# Substitutions in a minibinder against an LpdD-like protein

The target was an LpdD-like chaperone-like domain-containing protein from Methanosarcinaceae, possibly a single domain of it. The site comprised its N-terminal strand and a helix near its C-terminus.

Target sequence: MIQITRKVGRAELILDAKKLGNDYLLTLMGGKEHAGAVAVGVFDEKSQRASSSVISLPGHREEQIALQGARHVSKATRQTTVFIVGIHLDDITPEEIRDTISVSDEMVKSFITFYERSNNTVGEKK

Starting minibinder, 91 residues: MLRLQVESKGKNSPPVHLTVIAEPELDAKDVFESTLDVYMNIYRSKLPGASEEEIREARRRIKKKFDRGFREYERQAARGADPPEVLIKIN

In silico complex, binder last:
């Protein structure tokens, strides 16, 4: 499996990805580790659509990161995804919040890039 | 397990610090190529005014550094390093 780390100002965000059989467990942590939100993404073969649902702890911004990330991973992998997000920085600024959300989205897309390359052997233009 | 770091201090490229840790079942060449793609996506996002030609030229320049990094990985793997650790510096 794979772990991706990005530095975002004073924070270090760590995305860890593991397989659970054919499904995926992702965690995204930054600062004080905790379970801020847990999302489950699913893919419906009939409709060819992914959807997600989230259980979040009160007052946590991780809900949107988890919800969107789980859906994106399930769309790309066509598998179930469990995505746990916990990001906490003391006295976080509005700029730090925006950067954290942006980099979190990039990190999920980075995982999808690794997944697609591993599962796509077609000769592929750069 | 491979530990690959990509570091740019912002001299000739946007500042980035990216670390990828990949387990042995992943092909190392694919990891380097995927990491290059990831780095170039970040590069593009930090330079929204850059033309497609400028991005292609930057990719060619940066790919040379990734290719050197992969050869360093190969040397470490041949020596039995566990884990191989490679740092790619982008200026």
């Amino acid at each position: 499996m794979i772990q991706i780390t990005r530095k975002v100002g004073r924070a270090e965000l760590i995305l860890d990805a593991k397989k659970l059989g054919n499904d995926y467990l992702l965690t995204l942590m930054g600062g004080k580790e905790h379970a801020g939100a847990v999302a489950v993404g699913v893919f419906d073969e009939k409709s060819q659509r992914a959807s997600s649902s989230v259980i979040s702890l009160p007052g946590h911004r991780e809900e949107q990161i988890a919800l969107q990330g789980a859906r994106h991973v399930s769309k790309a992998t066509r598998q179930t995804t469990v995505f746990i997000v916990g990001i906490h920085l003391d006295d976080i600024t509005p700029e730090e919040i925006r950067d954290t959300i942006s980099v979190s989205d990039e990190m999920v897309k980075s995982f999808i890039t690794f997944y697609e390359r591993s599962n796509n052997t077609v000769g592929e233009k750069k | 397990m491979l530990r690959l770091q990509v570091e740019s201090k912002g001299k000739n490229s946007p500042p980035v610090h990216l670390t990828v840790i990949a387990e042995p079942e992943l092909d190392a060449k694919d990891v380097f190529e995927s990491t290059l793609d990831v780095y170039m996506n970040i590069y593009r996002s930090k330079l929204p005014g850059a033309s497609e030609e400028e991005i292609r030229e930057a990719r060619r320049r940066i790919k040379k550094k990734f290719d050197r990094g992969f050869r360093e990985y190969e040397r470490q793997a041949a020596r039995g390093a566990d884990p191989p650790e490679v740092l790619i510096k982008i200026n």

All structures and binding outcomes here were computed, not measured. The binder's second strand initially paired with the target's strand, while its first helix lay against the target's helix. Each step was compared with the baseline, meaning the best design up to that point.

## Step 1: H17E/D30F/T35Q/F70K

Binder His17 rested against target Lys7, and Asp30 against target Arg117. Thr35 grazed target Phe114, while Phe70 had no lasting target contact. The predicted effect of the substitutions was much weaker binding, and they were dropped. No reliable bound arrangement emerged. Lysine in place of hydrophobic Phe70 may have disturbed the fold, but no single cause could be isolated.

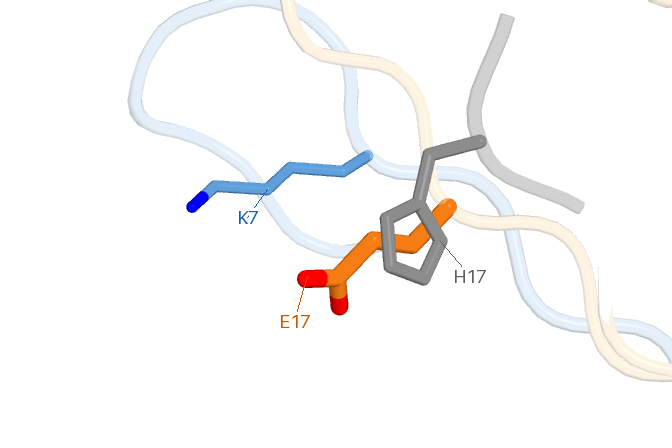
H17E beside target Lys7, with the old side chain gray, the new one orange and the target blue. Throughout, dashed lines are the polar contacts of just the one model drawn; the discussion ignores those that don't recur across predictions.

## Step 2: H17F/L18V/D30Q/S34N

Binder His17, Leu18 and Asp30 contacted target Lys7, Arg6 and Arg117, respectively. Ser34 touched target Phe114 and hydrogen-bonded to Arg117. These substitutions in the binder greatly weakened predicted binding, so the starting design remained the baseline. The variant could not be placed confidently, leaving no contacts to explain the loss.

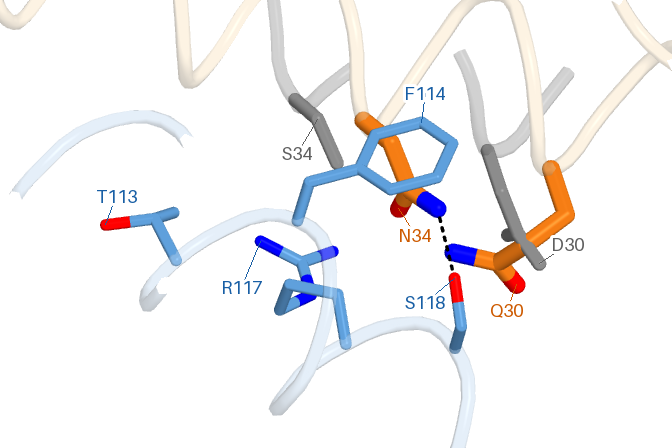
S34N and D30Q with target Thr113, Phe114, Arg117 and Ser118.

## Step 3: Y43R

Tyr43, in the binder's first helix, made no consistent contact with the target. The Y43R variant's engagement with the target was predicted to intensify, and it became the baseline. Arg43 found no steady partner either, so the contacts did not explain the gain.

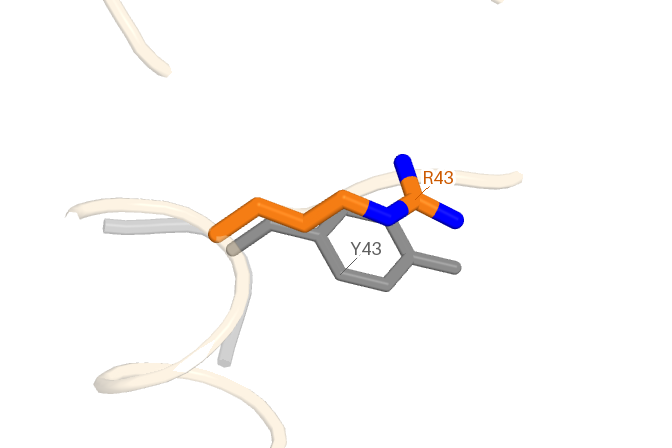
Y43R, with no target residue near enough to be drawn.

## Step 4: I21K/D30A/S34E/D37Y

Binder Ile21 paired with target Gln3, and Ser34 leaned on target Phe114. Asp30 brushed target Arg117, with which Asp37 formed a salt bridge. When the substitutions entered the baseline, predicted binding declined sharply, and they were discarded.

Lys21 preserved the pairing, while Ala30 lost touch. Glu34 contacted target Phe114 and formed a salt bridge with Arg117, whereas Tyr37 traded its bridge for packing on target Thr113. Elsewhere, binder Glu25 lost a hydrogen bond to target Met1, and binder Glu33 stopped packing on Arg117. The new bridge apparently could not offset the combined losses.

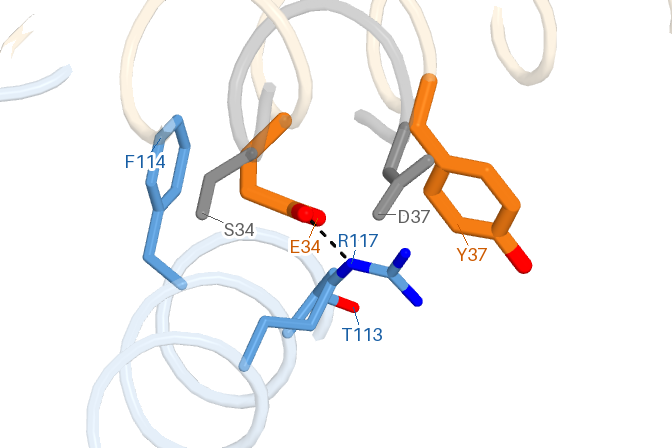
S34E and D37Y with target Thr113, Phe114 and Arg117.

## Step 5: S45K

Ser45, in the binder's first helix, only just reached target Glu106. Under S45K, modelled binding was better, and the substitution joined Y43R in the baseline. Lys45 lay against Glu106 and formed a salt bridge with it, probably because lysine supplied the length and positive charge that serine lacked.

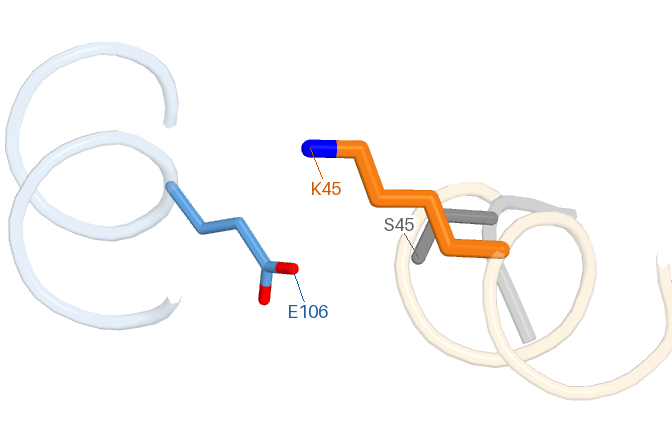
S45K beside target Glu106.

## Step 6: D37S

Binder Asp37, on the same helix, held a salt bridge to target Arg117. With D37S applied, binding was expected to go down, so aspartate stayed. Ser37 merely skimmed target Thr113 and Arg117, suggesting that a small neutral group could not replace the charge pair.

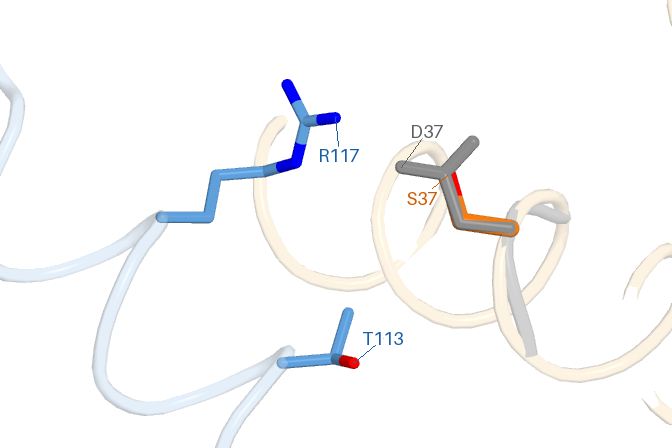
D37S with target Thr113 and Arg117.

## Step 7: L26V/D30M/S34W/R71E

Leu26, in a binder loop, touched target Ile2, and Asp30 touched target Arg117. Ser34 met target Phe114 and hydrogen-bonded to Arg117, while Arg71 had no stable target contact. The predicted effect was stronger binding, and all four substitutions were carried forward.

Val26 now sat against target Phe114, and Met30 against Phe114 and Arg117. Trp34 spanned the target's strand (Ile2, Ile4) and helix (Ser110, Thr113, Phe114, Arg117), hydrogen-bonding to Thr113 and the Ser110 backbone. Glu71 made no steady contact. Binder Leu18, Val20 and Glu33 lost their packing on target Arg6, Phe114 and Arg117, respectively. Fuller coverage of the hydrophobic patch plausibly outweighed those losses, though this step alone could not apportion credit.

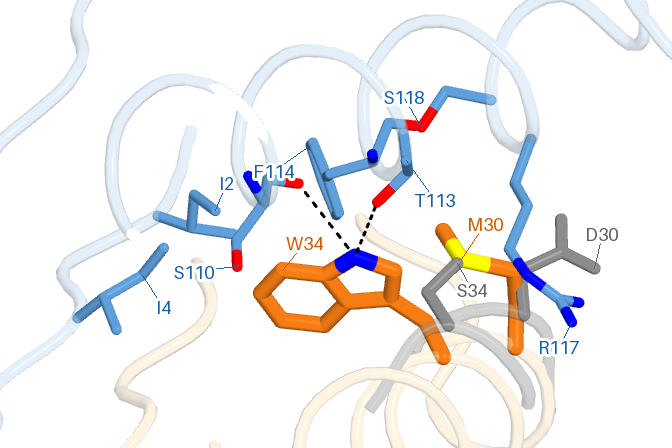
S34W and D30M with target Ile2, Ile4, Ser110, Thr113, Phe114 and Arg117.

## Step 8: I21L

Binder Ile21 lay against target Gln3, their backbones hydrogen-bonded. I21L in the binder left predicted binding about as it was, and isoleucine was retained. Leu21 made the same contacts, as might be expected where strand pairing relies on the backbone.

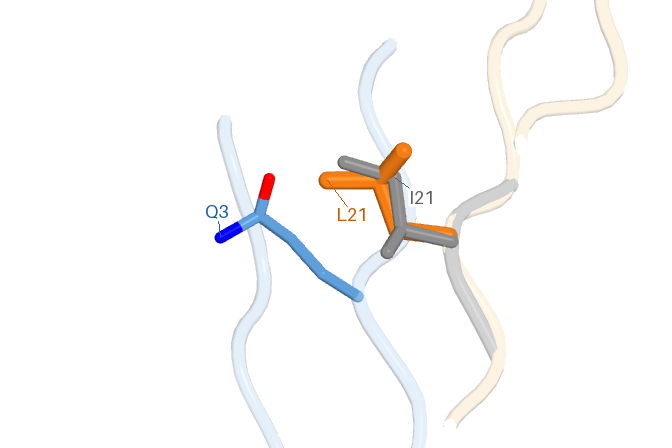
I21L beside target Gln3.

## Step 9: I21Y/A22R/E33F/I42S

Binder Ile21 paired with target Gln3, and Ala22 lightly touched target Met1 and Ile2. Glu33 formed a salt bridge with target Arg117, and Ile42 rested on target Arg6. The variant's modelled engagement faded severely, and the baseline stood. No dependable complex was obtained. Losing the bridge and the Ile42 packing, or crowding at position 22, could each have contributed.

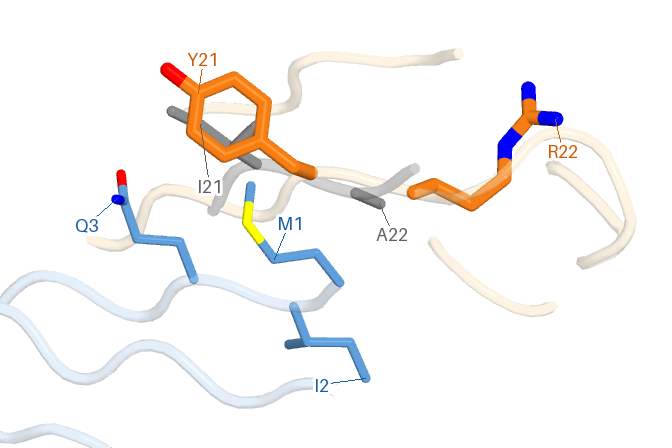
I21Y and A22R with target Met1, Ile2 and Gln3.

## Step 10: E23R

Glu23, in a binder loop, packed against target Met1 and hydrogen-bonded to its backbone through both main chain and side chain. When E23R was introduced, computed binding held roughly steady, and the baseline was unchanged. Arg23 kept the packing and backbone pairing, suggesting that the lost side-chain bond mattered little.

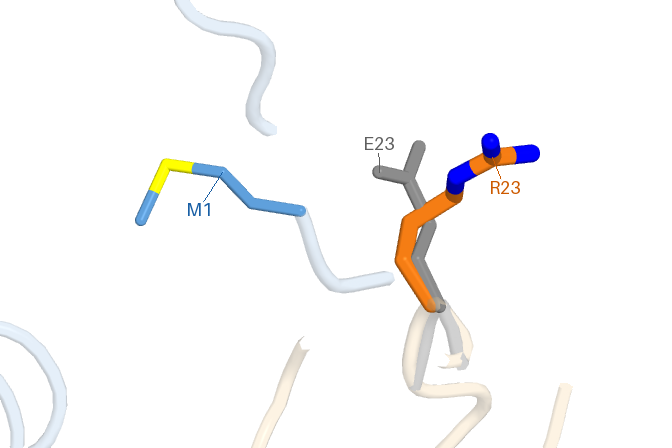
E23R beside target Met1.

## Step 11: L18Y

Leu18, on the binder's pairing strand, made only glancing contact with target Ile4, Thr5 and Arg6. Under L18Y, predicted binding was worse, so leucine stayed. Tyr18 packed against Ile4 and Arg6, but the bridge from binder Glu33 to target Arg117 disappeared. The larger ring may have shifted the interface, costing more than it gained locally.

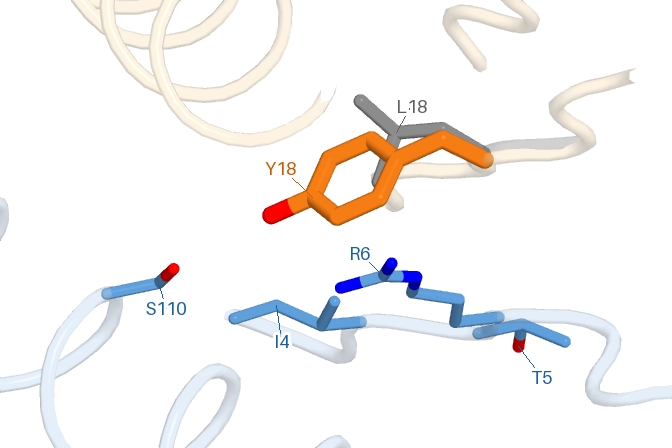
L18Y with target Ile4, Thr5, Arg6 and Ser110.

## Step 12: W34F

Binder Trp34 lay between the target's strand and helix, hydrogen-bonded to Thr113 and the Ser110 backbone. With W34F applied, binding was expected to drop steeply, and tryptophan was kept.

Phe34 touched the same target residues without the hydrogen bonds, and binder Met30 gained contact with target Ser118. Phenylalanine is smaller and lacks the indole NH, so the site probably rewarded tryptophan's size, its hydrogen bonding, or both.

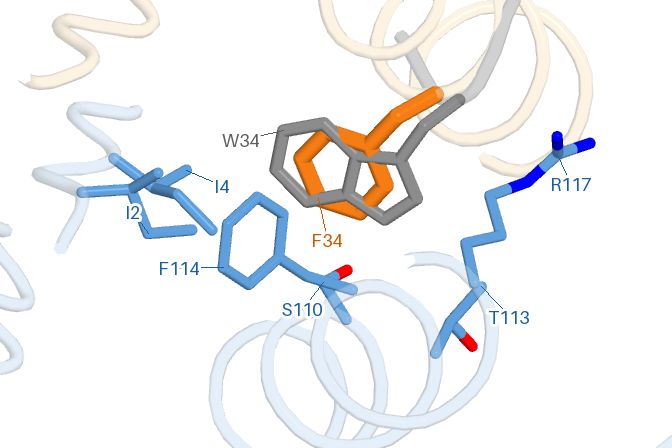
W34F with target Ile2, Ile4, Ser110, Thr113, Phe114 and Arg117.

## Step 13: L18F/E25L/M30Y/I42A

Binder Leu18 grazed the target's strand, and Glu25 its Met1. Met30 covered target Phe114 and Arg117, while Ile42 contacted target Arg6. The computed effect was far weaker binding, and the set was dropped. Without a trustworthy bound structure, the loss could not be traced to any one substitution.

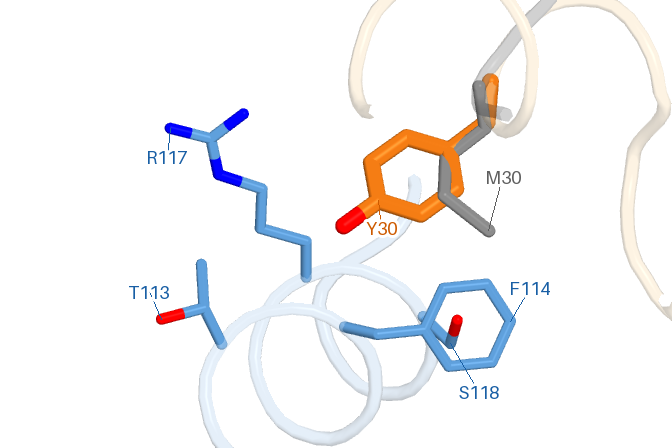
M30Y with target Thr113, Phe114, Arg117 and Ser118.

## Step 14: E23I/V38A/I42T/K45R

Binder Glu23 hydrogen-bonded to target Met1, Val38 brushed target Ser110, Ile42 met target Arg6, and Lys45 bridged to target Glu106. These substitutions in the binder greatly weakened modelled binding and were not kept. The variant's placement was uncertain. Arginine preserved the charge at 45, so reduced hydrophobic bulk at 38 and 42 was one possible cause.

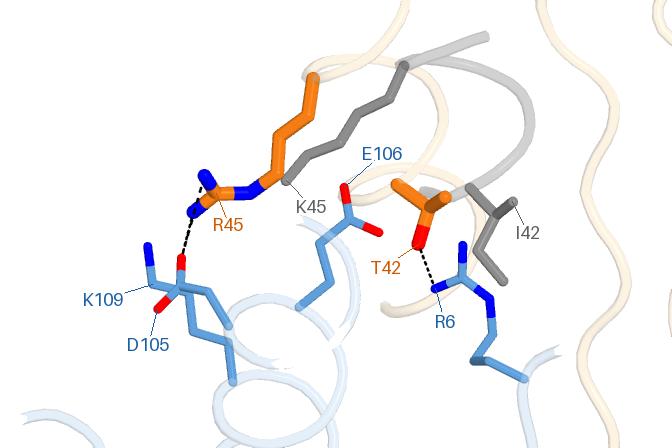
K45R and I42T with target Arg6, Asp105, Glu106 and Lys109.

## Step 15: V20H/E33L/I42V/K45Y

Binder Val20 scarcely reached target Gln3, and Ile42 leaned on target Arg6. Glu33 and Lys45 formed salt bridges with target Arg117 and Glu106, respectively. This variant's engagement was predicted to fade drastically, leaving the baseline in place. No credible complex emerged, although neutral side chains at 33 and 45 could not have maintained those bridges.

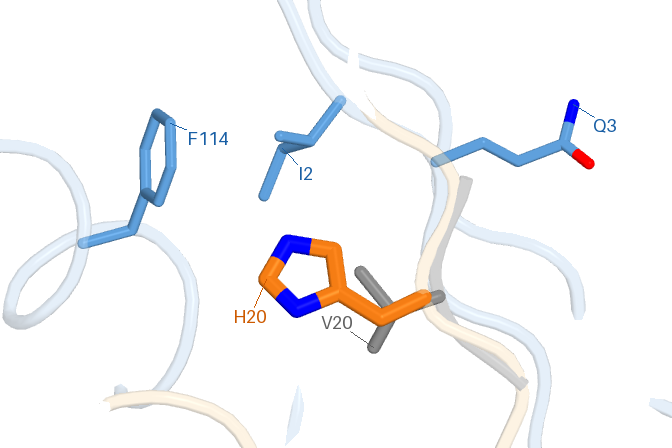
V20H, laid onto the earlier design's pose, with target Ile2, Gln3 and Phe114.

## Step 16: M30Y

Met30, in the binder's first helix, lay across target Phe114 and Arg117. When M30Y alone was introduced, predicted binding declined sharply, and methionine stayed.

Tyr30 contacted target Thr121 instead. Binder Glu33 lost its bridge to Arg117, and Trp34 its packing on target Thr113. The rigid ring probably could not settle where flexible methionine had, which may also have contributed in step 13.

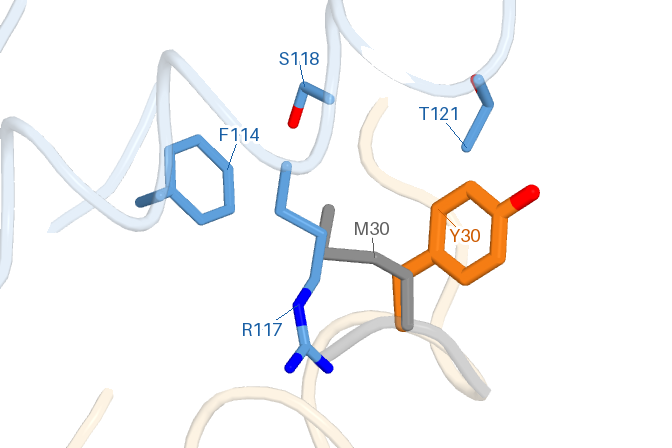
M30Y with target Phe114, Arg117, Ser118 and Thr121.

## The resulting design: L26V/D30M/S34W/Y43R/S45K/R71E

The best design came from step 7 and was predicted to bind far better than the start, with a confidently modelled interface.

Final sequence: MLRLQVESKGKNSPPVHLTVIAEPEVDAKMVFEWTLDVYMNIRRKKLPGASEEEIREARRRIKKKFDRGFEEYERQAARGADPPEVLIKIN

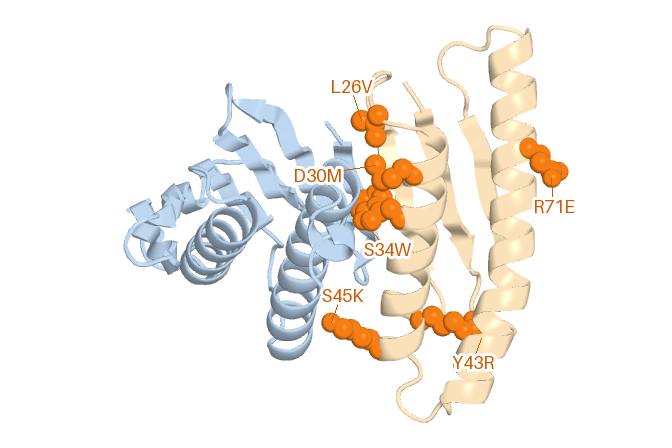
The whole final complex, with the target pale blue, the binder pale orange and side chains that differ from the start as orange spheres.

## What this target wanted from a binder

The predictions favored backbone pairing from binder positions 17, 19, 21 and 23 to target Lys7, Thr5, Gln3 and Met1, with leucine tolerated at 21 and arginine at 23. Between the target's strand and helix, they favored tryptophan at 34, which combined broad packing with hydrogen bonding. Beside it, flexible Met30 and nonpolar Val26 covered target Phe114, although Val26 was never tested alone.

Around that patch, they favored complementary charges: acidic residues at 37 and probably 33 for target Arg117, and lysine at 45 for target Glu106. Arg43 helped for no evident reason.

They argued against phenylalanine at 34, tyrosine at 18 or 30, and serine at 37. Every variant replacing binder Ile42 also fared much worse, always alongside other substitutions, so keeping its contact with target Arg6 was the cautious choice.